The target is the divalent-cation tolerance protein CutA from a candidate division SR1 bacterium.

Target sequence: MKILLTTYPNEAVKLRQLLTTLLKKKLIACANVMNYGKSYFLREGKIAKEEEKIILMKFPAAKEQELMSLIKELHPYDIPELIVLKPESIDNDYLKRGKEVTSE

Starting nanobody binder, numbered sequentially like the target: EVQLVESGGGLVQPGGSLRLSCTASGMTFKKVSMGWYRQAPGNQRELAATILTEVLIEYADSVKGRFTISRDKNTVYLQMNSLKPEDTAVYYCHLKRFRHRGGDLHYWGQGTQVTVSS

Computed backbone of the complex, before any changes:
Amino acid sequence: MKILLTTYPNEAVKLRQLLTTLLKKKLIACANVMNYGKSYFLREGKIAKEEEKIILMKFPAAKEQELMSLIKELHPYDIPELIVLKPESIDNDYLKRGKEVTSE
Amino acid sequence: EVQLVESGGGLVQPGGSLRLSCTASGMTFKKVSMGWYRQAPGNQRELAATILTEVLIEYADSVKGRFTISRDKNTVYLQMNSLKPEDTAVYYCHLKRFRHRGGDLHYWGQGTQVTVSS
Repeated sequence: MKILLTTYPNEAVKLRQLLTTLLKKKLIACANVMNYGKSYFLREGKIAKEEEKIILMKFPAAKEQELMSLIKELHPYDIPELIVLKPESIDNDYLKRGKEVTSE
Repeated sequence: EVQLVESGGGLVQPGGSLRLSCTASGMTFKKVSMGWYRQAPGNQRELAATILTEVLIEYADSVKGRFTISRDKNTVYLQMNSLKPEDTAVYYCHLKRFRHRGGDLHYWGQGTQVTVSS
């Protein structure tokens, strides 16, 4: 079980449709959406910030390549922030649930 | 320079149908959202429909089930069925490019008049 960290523009309907697609395809076990993210970064040498959604998705490691391929296709950004995190440990009961909901 | 060329507006009786089209040119962007906003006299411009991909589509509640948005590359279509007098408005093609760390860009067509009247 791994975690995908990404961001998404404030496009709630399209985000819901994206997440629904991923869940129905059993590519993710769940997603957490944090609606009040602010990103700080440099743009042309100056500090900029943008409001956006922060998304954490839990997914089976075996489906990583399929998940990444579909997200790159459906994500509105040309170069989306896609950071895969490997948990040091996962509660055993939670891990079993995650595997069950993503099984074909 | 990005240009949006609209066509397909006109006068139609209630219950009739129209099909709008909009072709974007001057673009090299891979990912854009395209769609239609409408503005009736005295009202603010409001979303009618928008599409990013075939599975990422949004409609205004007032047009759901009657309007269908579709897209072929740089051309977006709006099939408008069961038209009502309340659908009378100028329909503007809209293109939005999402730029991570570059700010979103918005482009508008000149508008095409849709009039639903007896």

Every binding outcome here is judged from a predicted structure, so structures and outcomes alike are computed, not measured.

## Variant 1

Do the binder substitutions S to D at position 33, L to I at 52, T to I at 53 and F to Y at 98 strengthen or weaken the complex?

Prediction: They weaken it. No reliable pose emerges, so the cause is unclear. In the starting design, which remains the current lead, L52, T53 and F98 all rest against the target's L74 to Y77 stretch.

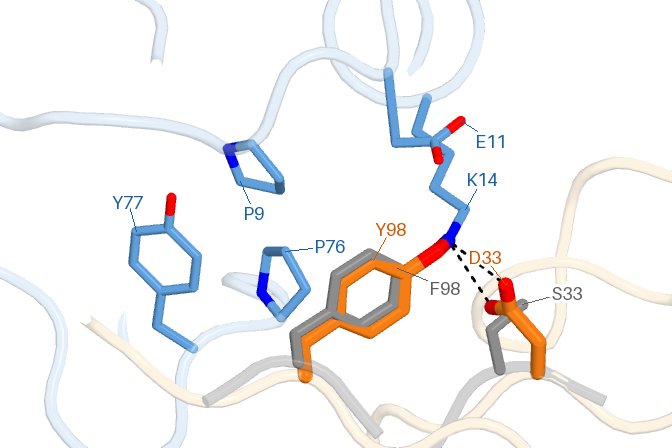
Positions 33 (S to D) and 98 (F to Y) near target K14, P76 and Y77, with old side chains gray, new ones orange and target residues blue. These views use one predicted model apiece and draw its polar contacts as dashes; the text goes by what most predictions agree on, which may be fewer bonds.

## Variant 2

Does binding improve with L to N at position 52, L to Y at 56, F to L at 98 and G to S at 103?

Prediction: No, it declines sharply. The complex cannot be modelled with confidence. Three hydrophobic contact residues change together, including F98, whose ring covers target P9, E11, P76 and Y77, but no single culprit can be named.

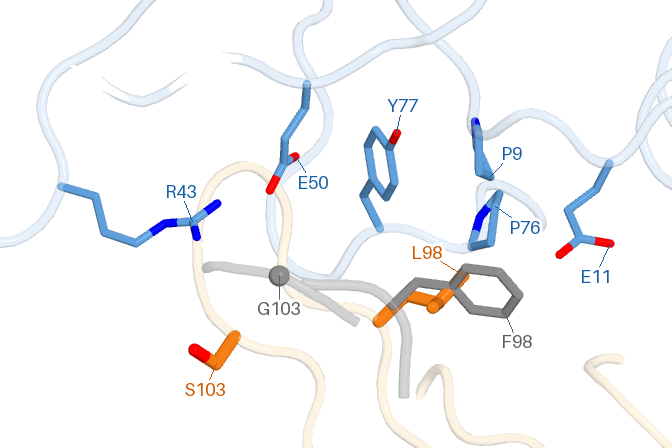
F to L at 98 and G to S at 103, with target P9, E50, P76 and Y77.

## Variant 3

Would T to N at position 53 and L to V at 56 compromise the binder's hold?

Prediction: Unlikely; the hold probably tightens. In CDR2, N53 keeps threonine's packing on target L74 and adds a hydrogen bond to its backbone. V56 retains target K14 but gives up Q17, L18 and L74, while neighbouring V55 gains target T21. The loop may settle better, though either substitution could be responsible. Both enter the current lead.

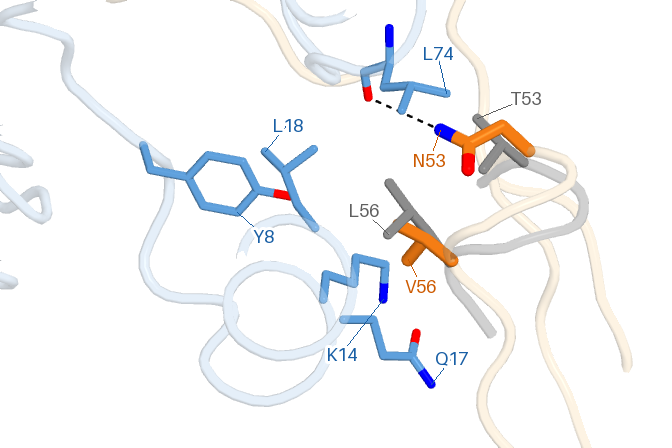
T to N at 53 and L to V at 56, with target K14, Q17, L18 and L74.

## Variant 4

How would you characterise the effect of S to E at position 33?

Prediction: Favourable; binding improves. This CDR1 serine only grazes target K14, whereas glutamate has the reach and charge to form a salt bridge with it, the likely source of the gain. Binder K31 also adds contacts with target P76 and D78. E33 joins the current lead.

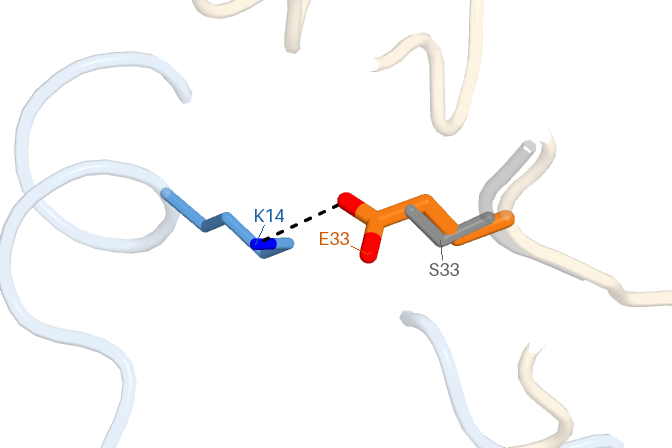
S to E at 33, beside target K14.

## Variant 5

Would K to H at position 31, E to Y at 33, I to L at 57 and K to R at 96 mature affinity?

Prediction: No, they erode it severely. R96 preserves the salt bridge to target E11, but Y33 trades the one to K14 for packing on P76. H31 misses the target's K72 backbone, and L57 loses the backbone hydrogen bond to Q17. These polar losses plausibly add up.

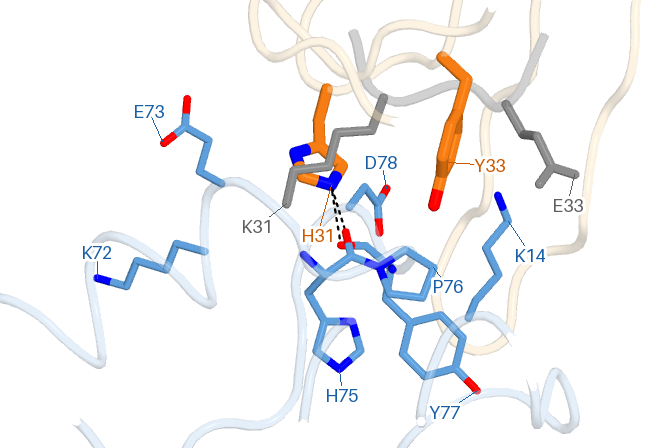
K to H at 31 and E to Y at 33, with target K14, K72, H75 and Y77.

## Variant 6

Would V to P at position 56 be a gain or a loss for binding?

Prediction: A large loss. Valine lies against target K14 and Q17, and with proline no dependable pose is found. Proline restricts the backbone and lacks an amide hydrogen, so it may distort CDR2 beside I57, whose backbone bonds to target Q17.

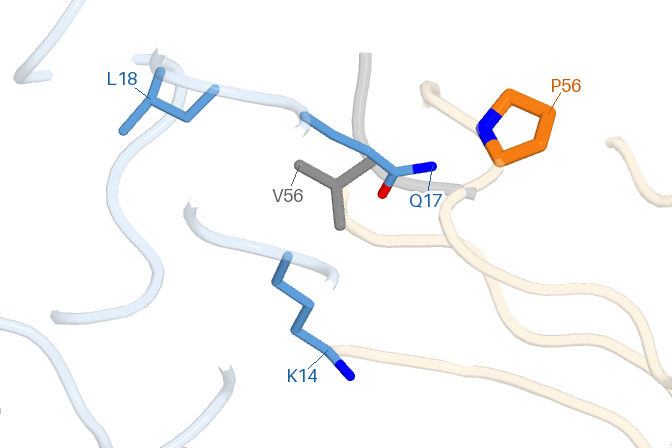
V to P at 56, laid onto the earlier design's pose, with target K14, Q17 and L18.

## Variant 7

Does R to G at position 101 strengthen or weaken the complex?

Prediction: It does neither. In the current lead, this CDR3 arginine bonds to target S39, packs on F41 and forms salt bridges with E52 and E81. Glycine keeps only the backbone bonds to target R43 and E50. Binder H100, however, picks up F41 and E52, which may compensate. The current lead keeps R101.

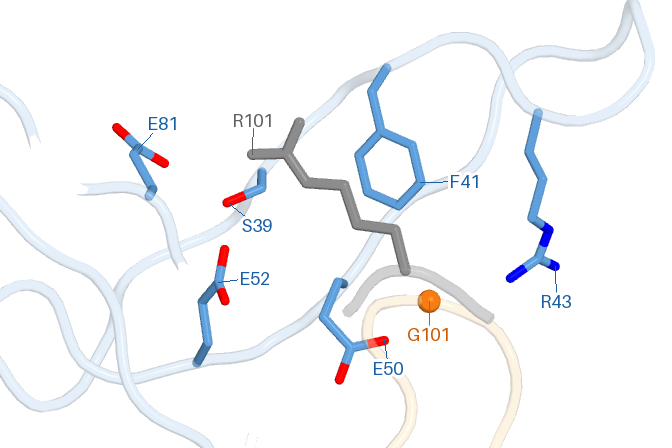
R to G at 101, with target S39, F41, E52 and E81.

## Variant 8

Is binding improved by K to N at position 30, E to I at 33, N to L at 53 and I to V at 57?

Prediction: No, it falls steeply. V57 keeps the backbone bond to target Q17, and position 30 has little contact to lose. I33 and L53 still touch target K14 and L74, but cannot make the salt bridge and hydrogen bond. Binder K31 also loses target Y77 and D78. Packing alone seems a poor replacement for these polar links.

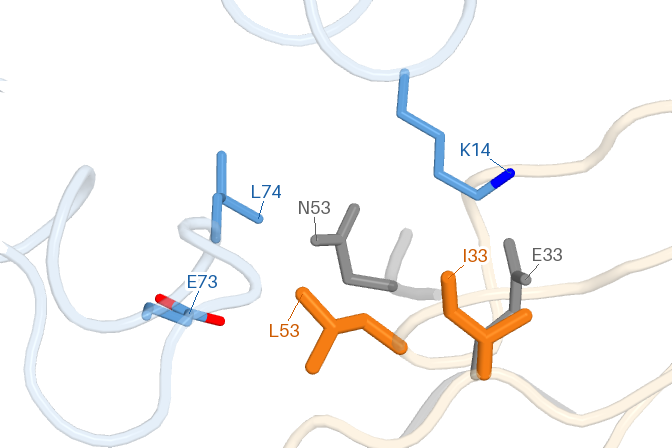
E to I at 33 and N to L at 53, with target K14, E73 and L74.

## Variant 9

Would K to Q at position 31 and R to W at 101 loosen the binder's hold?

Prediction: Yes, probably. Lysine bonds to the target backbone at K72, H75 and Y77, where carbonyls near a helix end should welcome a positive charge; glutamine reaches only K72. W101 packs on target F41 but forfeits the salt bridges to E52 and E81. Since glycine is tolerated at 101, suspicion falls on Q31 or on tryptophan's bulk.

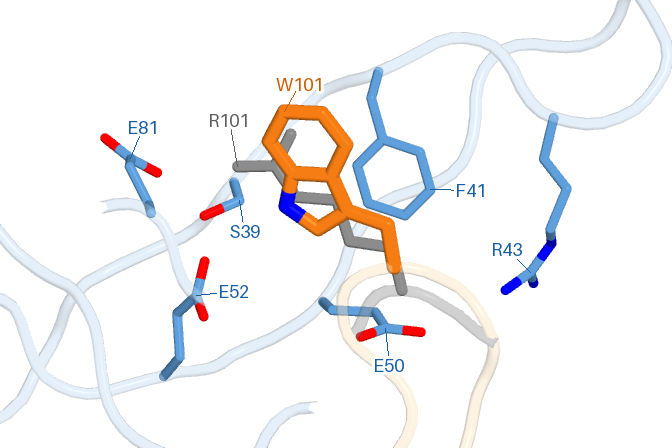
R to W at 101, with target F41, R43, E52 and E81.

## Variant 10

What effect does V to S at position 56 have on binding?

Prediction: Neutral; binding is essentially unaltered. Serine only brushes target K14 and Q17, where valine packs, while binder E33 and L52 close in on K14. Side-chain packing at 56 thus appears dispensable, which fits a backbone explanation for proline's effect. V56 stays.

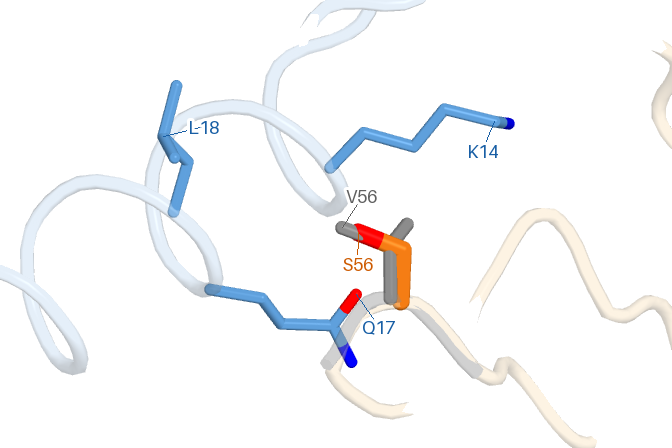
V to S at 56, with target K14, Q17 and L18.

## Variant 11

Would G to N at position 102 count as affinity maturation?

Prediction: No, affinity stays flat. Glycine and asparagine alike make only glancing contact with target R43 and E50, so this CDR3 position seems to offer room but little reward. G102 stays.

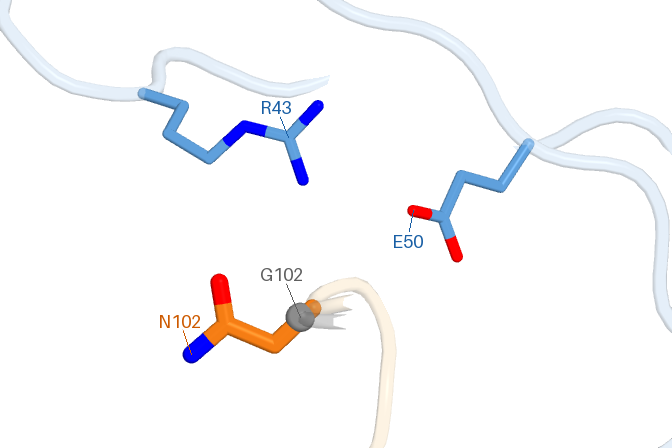
G to N at 102, with target R43 and E50.

## Variant 12

Would L to I at position 52, N to K at 53, V to Y at 55 and F to I at 98 be a gain or a loss?

Prediction: A heavy loss. No trustworthy pose remains to explain it. The replaced binder residues cover target T21, L74, P76 and Y77, so reshaping them together may spoil the fit to this largely nonpolar surface.

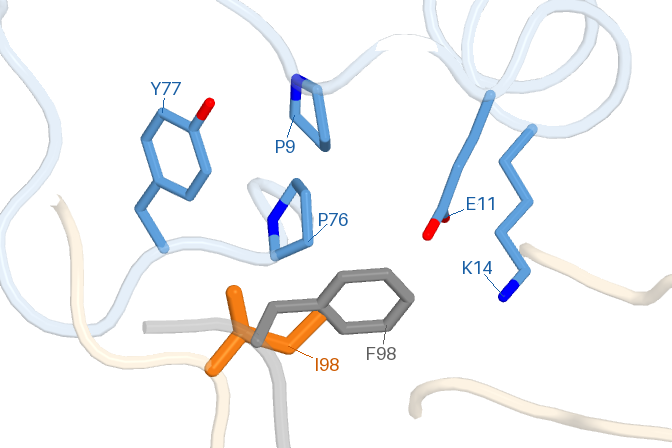
F to I at 98, with target P9, E11, K14, P76 and Y77.

## Variant 13

Do L to I at position 52, I to F at 57, F to Y at 98 and H to F at 100 strengthen or weaken the complex?

Prediction: They weaken it. F57 keeps the bond to target Q17, Y98 adds one to E11, and F100 packs on Y77 and E81. But I52 shifts from target P76 to K14, and binder K31 loses packing on P76 and Y77. A looser grip on that target loop may be the cost.

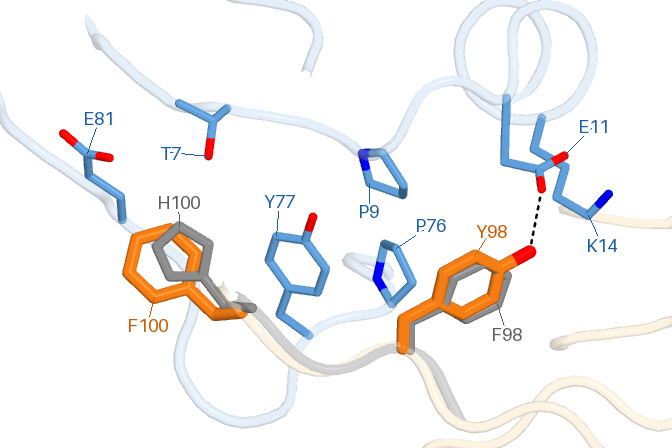
F to Y at 98 and H to F at 100, with target E11, P76, Y77 and E81.

## Variant 14

Does the version with K to N at position 31 and E to L at 58 bind better than the current lead?

Prediction: No, binding declines. Of lysine's network, the shorter N31 keeps only the bond to the target's H75 backbone. L58 packs on target V13 and K14 but cannot form glutamate's salt bridge with K14. Either loss could matter.

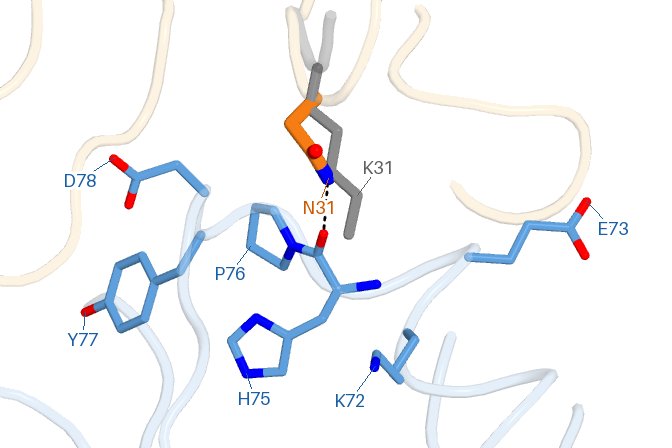
K to N at 31, with target K72, H75, Y77 and D78.

## Variant 15

Would V to S at position 55 compromise the hold on the target?

Prediction: Yes, probably severely. Valine spans target T21 and L74, on two helices, whereas serine touches only L74. Binder K31 also loses its backbone bond to target D78. The same substitution is tolerated at 56, suggesting that 55 is where this loop needs a hydrophobic anchor.

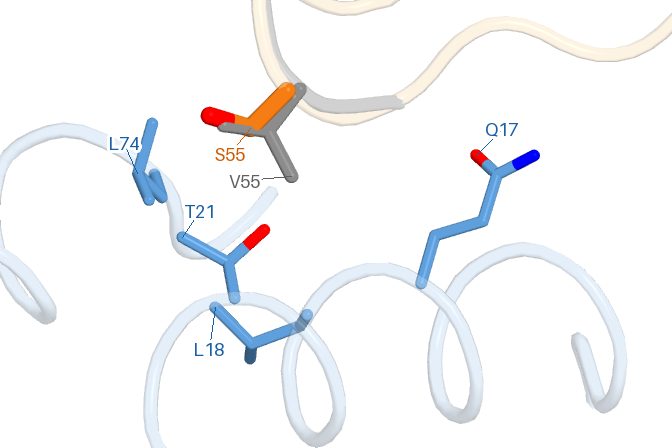
V to S at 55, with target L18, T21 and L74.

## Variant 16

How would you characterise R to H at position 97, R to Y at 99, H to R at 100 and R to G at 101?

Prediction: Favourable; binding improves. R100 keeps histidine's contact with target Y77 and takes over R101's links to S39, F41, E52 and E81. Y99 hydrogen-bonds to target R43 and E44, where arginine made no firm contact, while H97 gives up a salt bridge to D78. G101 alone is neutral, so the gain plausibly involves the relocated arginine or the tyrosine, though neither is tested separately. All four enter the current lead.

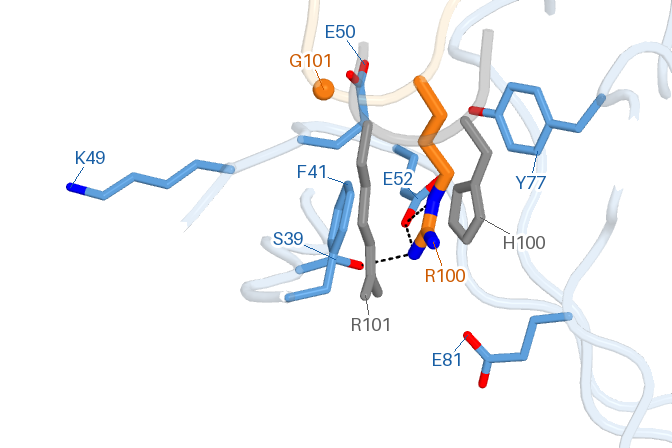
H to R at 100 and R to G at 101, with target S39, F41, E52, Y77 and E81.

## Variant 17

Would V to E at position 55, H to Y at 97, Y to W at 99 and R to W at 100 mature affinity?

Prediction: No, they erode it greatly. Position 97 stays peripheral, but E55 loses target T21 and brings a negative charge close to E73. W99 drops the hydrogen bonds to target R43 and E44. W100 packs on target F41 and Y77 without pairing with E52 or E81. Any of these could contribute.

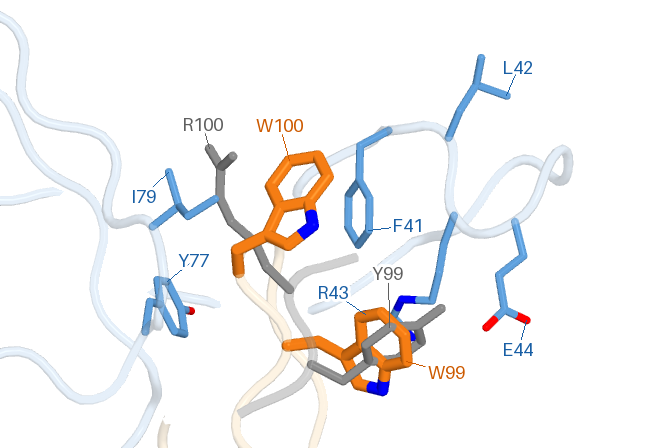
Y to W at 99 and R to W at 100, with target F41, R43, E44 and Y77, the old binder laid onto the new pose.

## Variant 18

Would F to Y at position 98 be a gain or a loss?

Prediction: Neither. The ring still covers target P9, E11, P76 and Y77, gaining a hydrogen bond to E11 while losing contact with K14. This suggests that other substitutions drive the declines in variants 1 and 13. F98 stays.

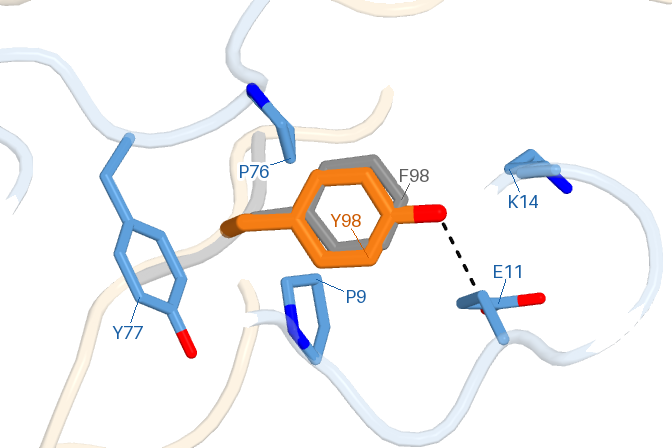
F to Y at 98, with target P9, E11, K14, P76 and Y77.

## Variant 19

Do R to K at position 100 and G to K at 101 strengthen or weaken the complex?

Prediction: They weaken it. K100 keeps the salt bridges to target E52 and E81 and bonds to T7, but loses S39, F41 and E50. K101 packs on target F41 and loses the backbone bond to E50. Arginine's flat, multiply bonding tip may suit this site better than charge alone, though K101 could share the blame.

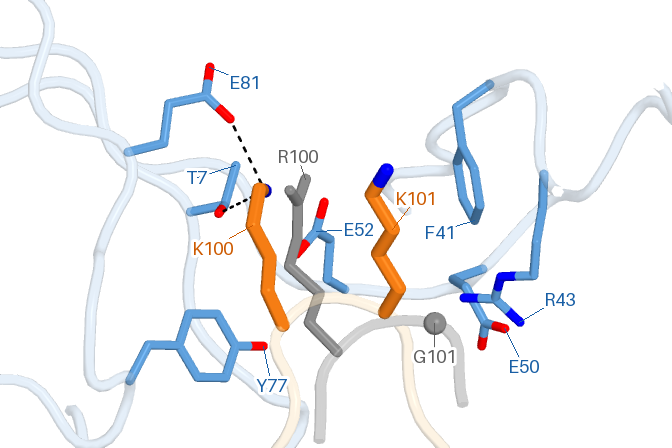
R to K at 100 and G to K at 101, with target F41, E50, E52 and E81.

## What the target wants

The best design is variant 16, which also carries the substitutions of variants 3 and 4 and is predicted to bind far better than the start.

Its sequence: EVQLVESGGGLVQPGGSLRLSCTASGMTFKKVEMGWYRQAPGNQRELAATILNEVVIEYADSVKGRFTISRDKNTVYLQMNSLKPEDTAVYYCHLKHFYRGGGDLHYWGQGTQVTVSS

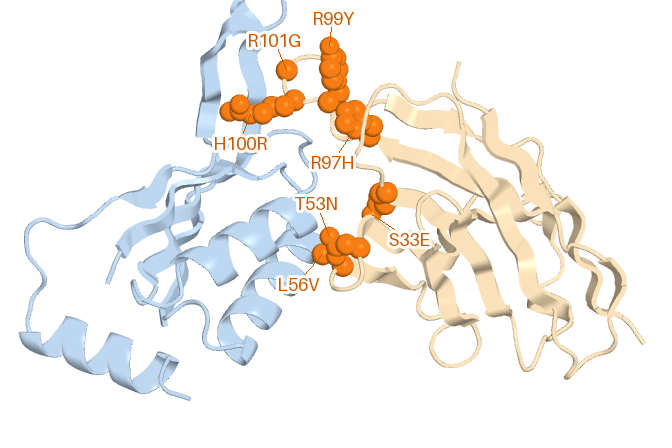
The whole final complex, with the target pale blue, the binder pale orange and side chains that differ from the start as orange spheres.

Around the target's helices, the predictions favor complementary charges: binder E33 and E58 for target K14, binder K96 for target E11, and binder K31 for the backbone at K72, H75 and Y77. In CDR2 they favor hydrophobic V55 against target T21 and L74, N53 bonding to the L74 backbone, and L52 on P76. The best single-substitution evidence supports E33 and V55.

In CDR3 they favor phenylalanine or tyrosine at 98 over target P9, P76 and Y77, tyrosine at 99 by R43 and E44, and arginine at 100 reaching E52 and E81, with glycine beside it. Binder positions 56 and 102 tolerate a small polar residue.

The predictions argue against proline at 56 and serine at 55. More tentatively, since these come with other substitutions, they disfavor an acid at 55, replacing K31, and exchanging the binder's salt bridges and hydrogen bonds for hydrophobic bulk.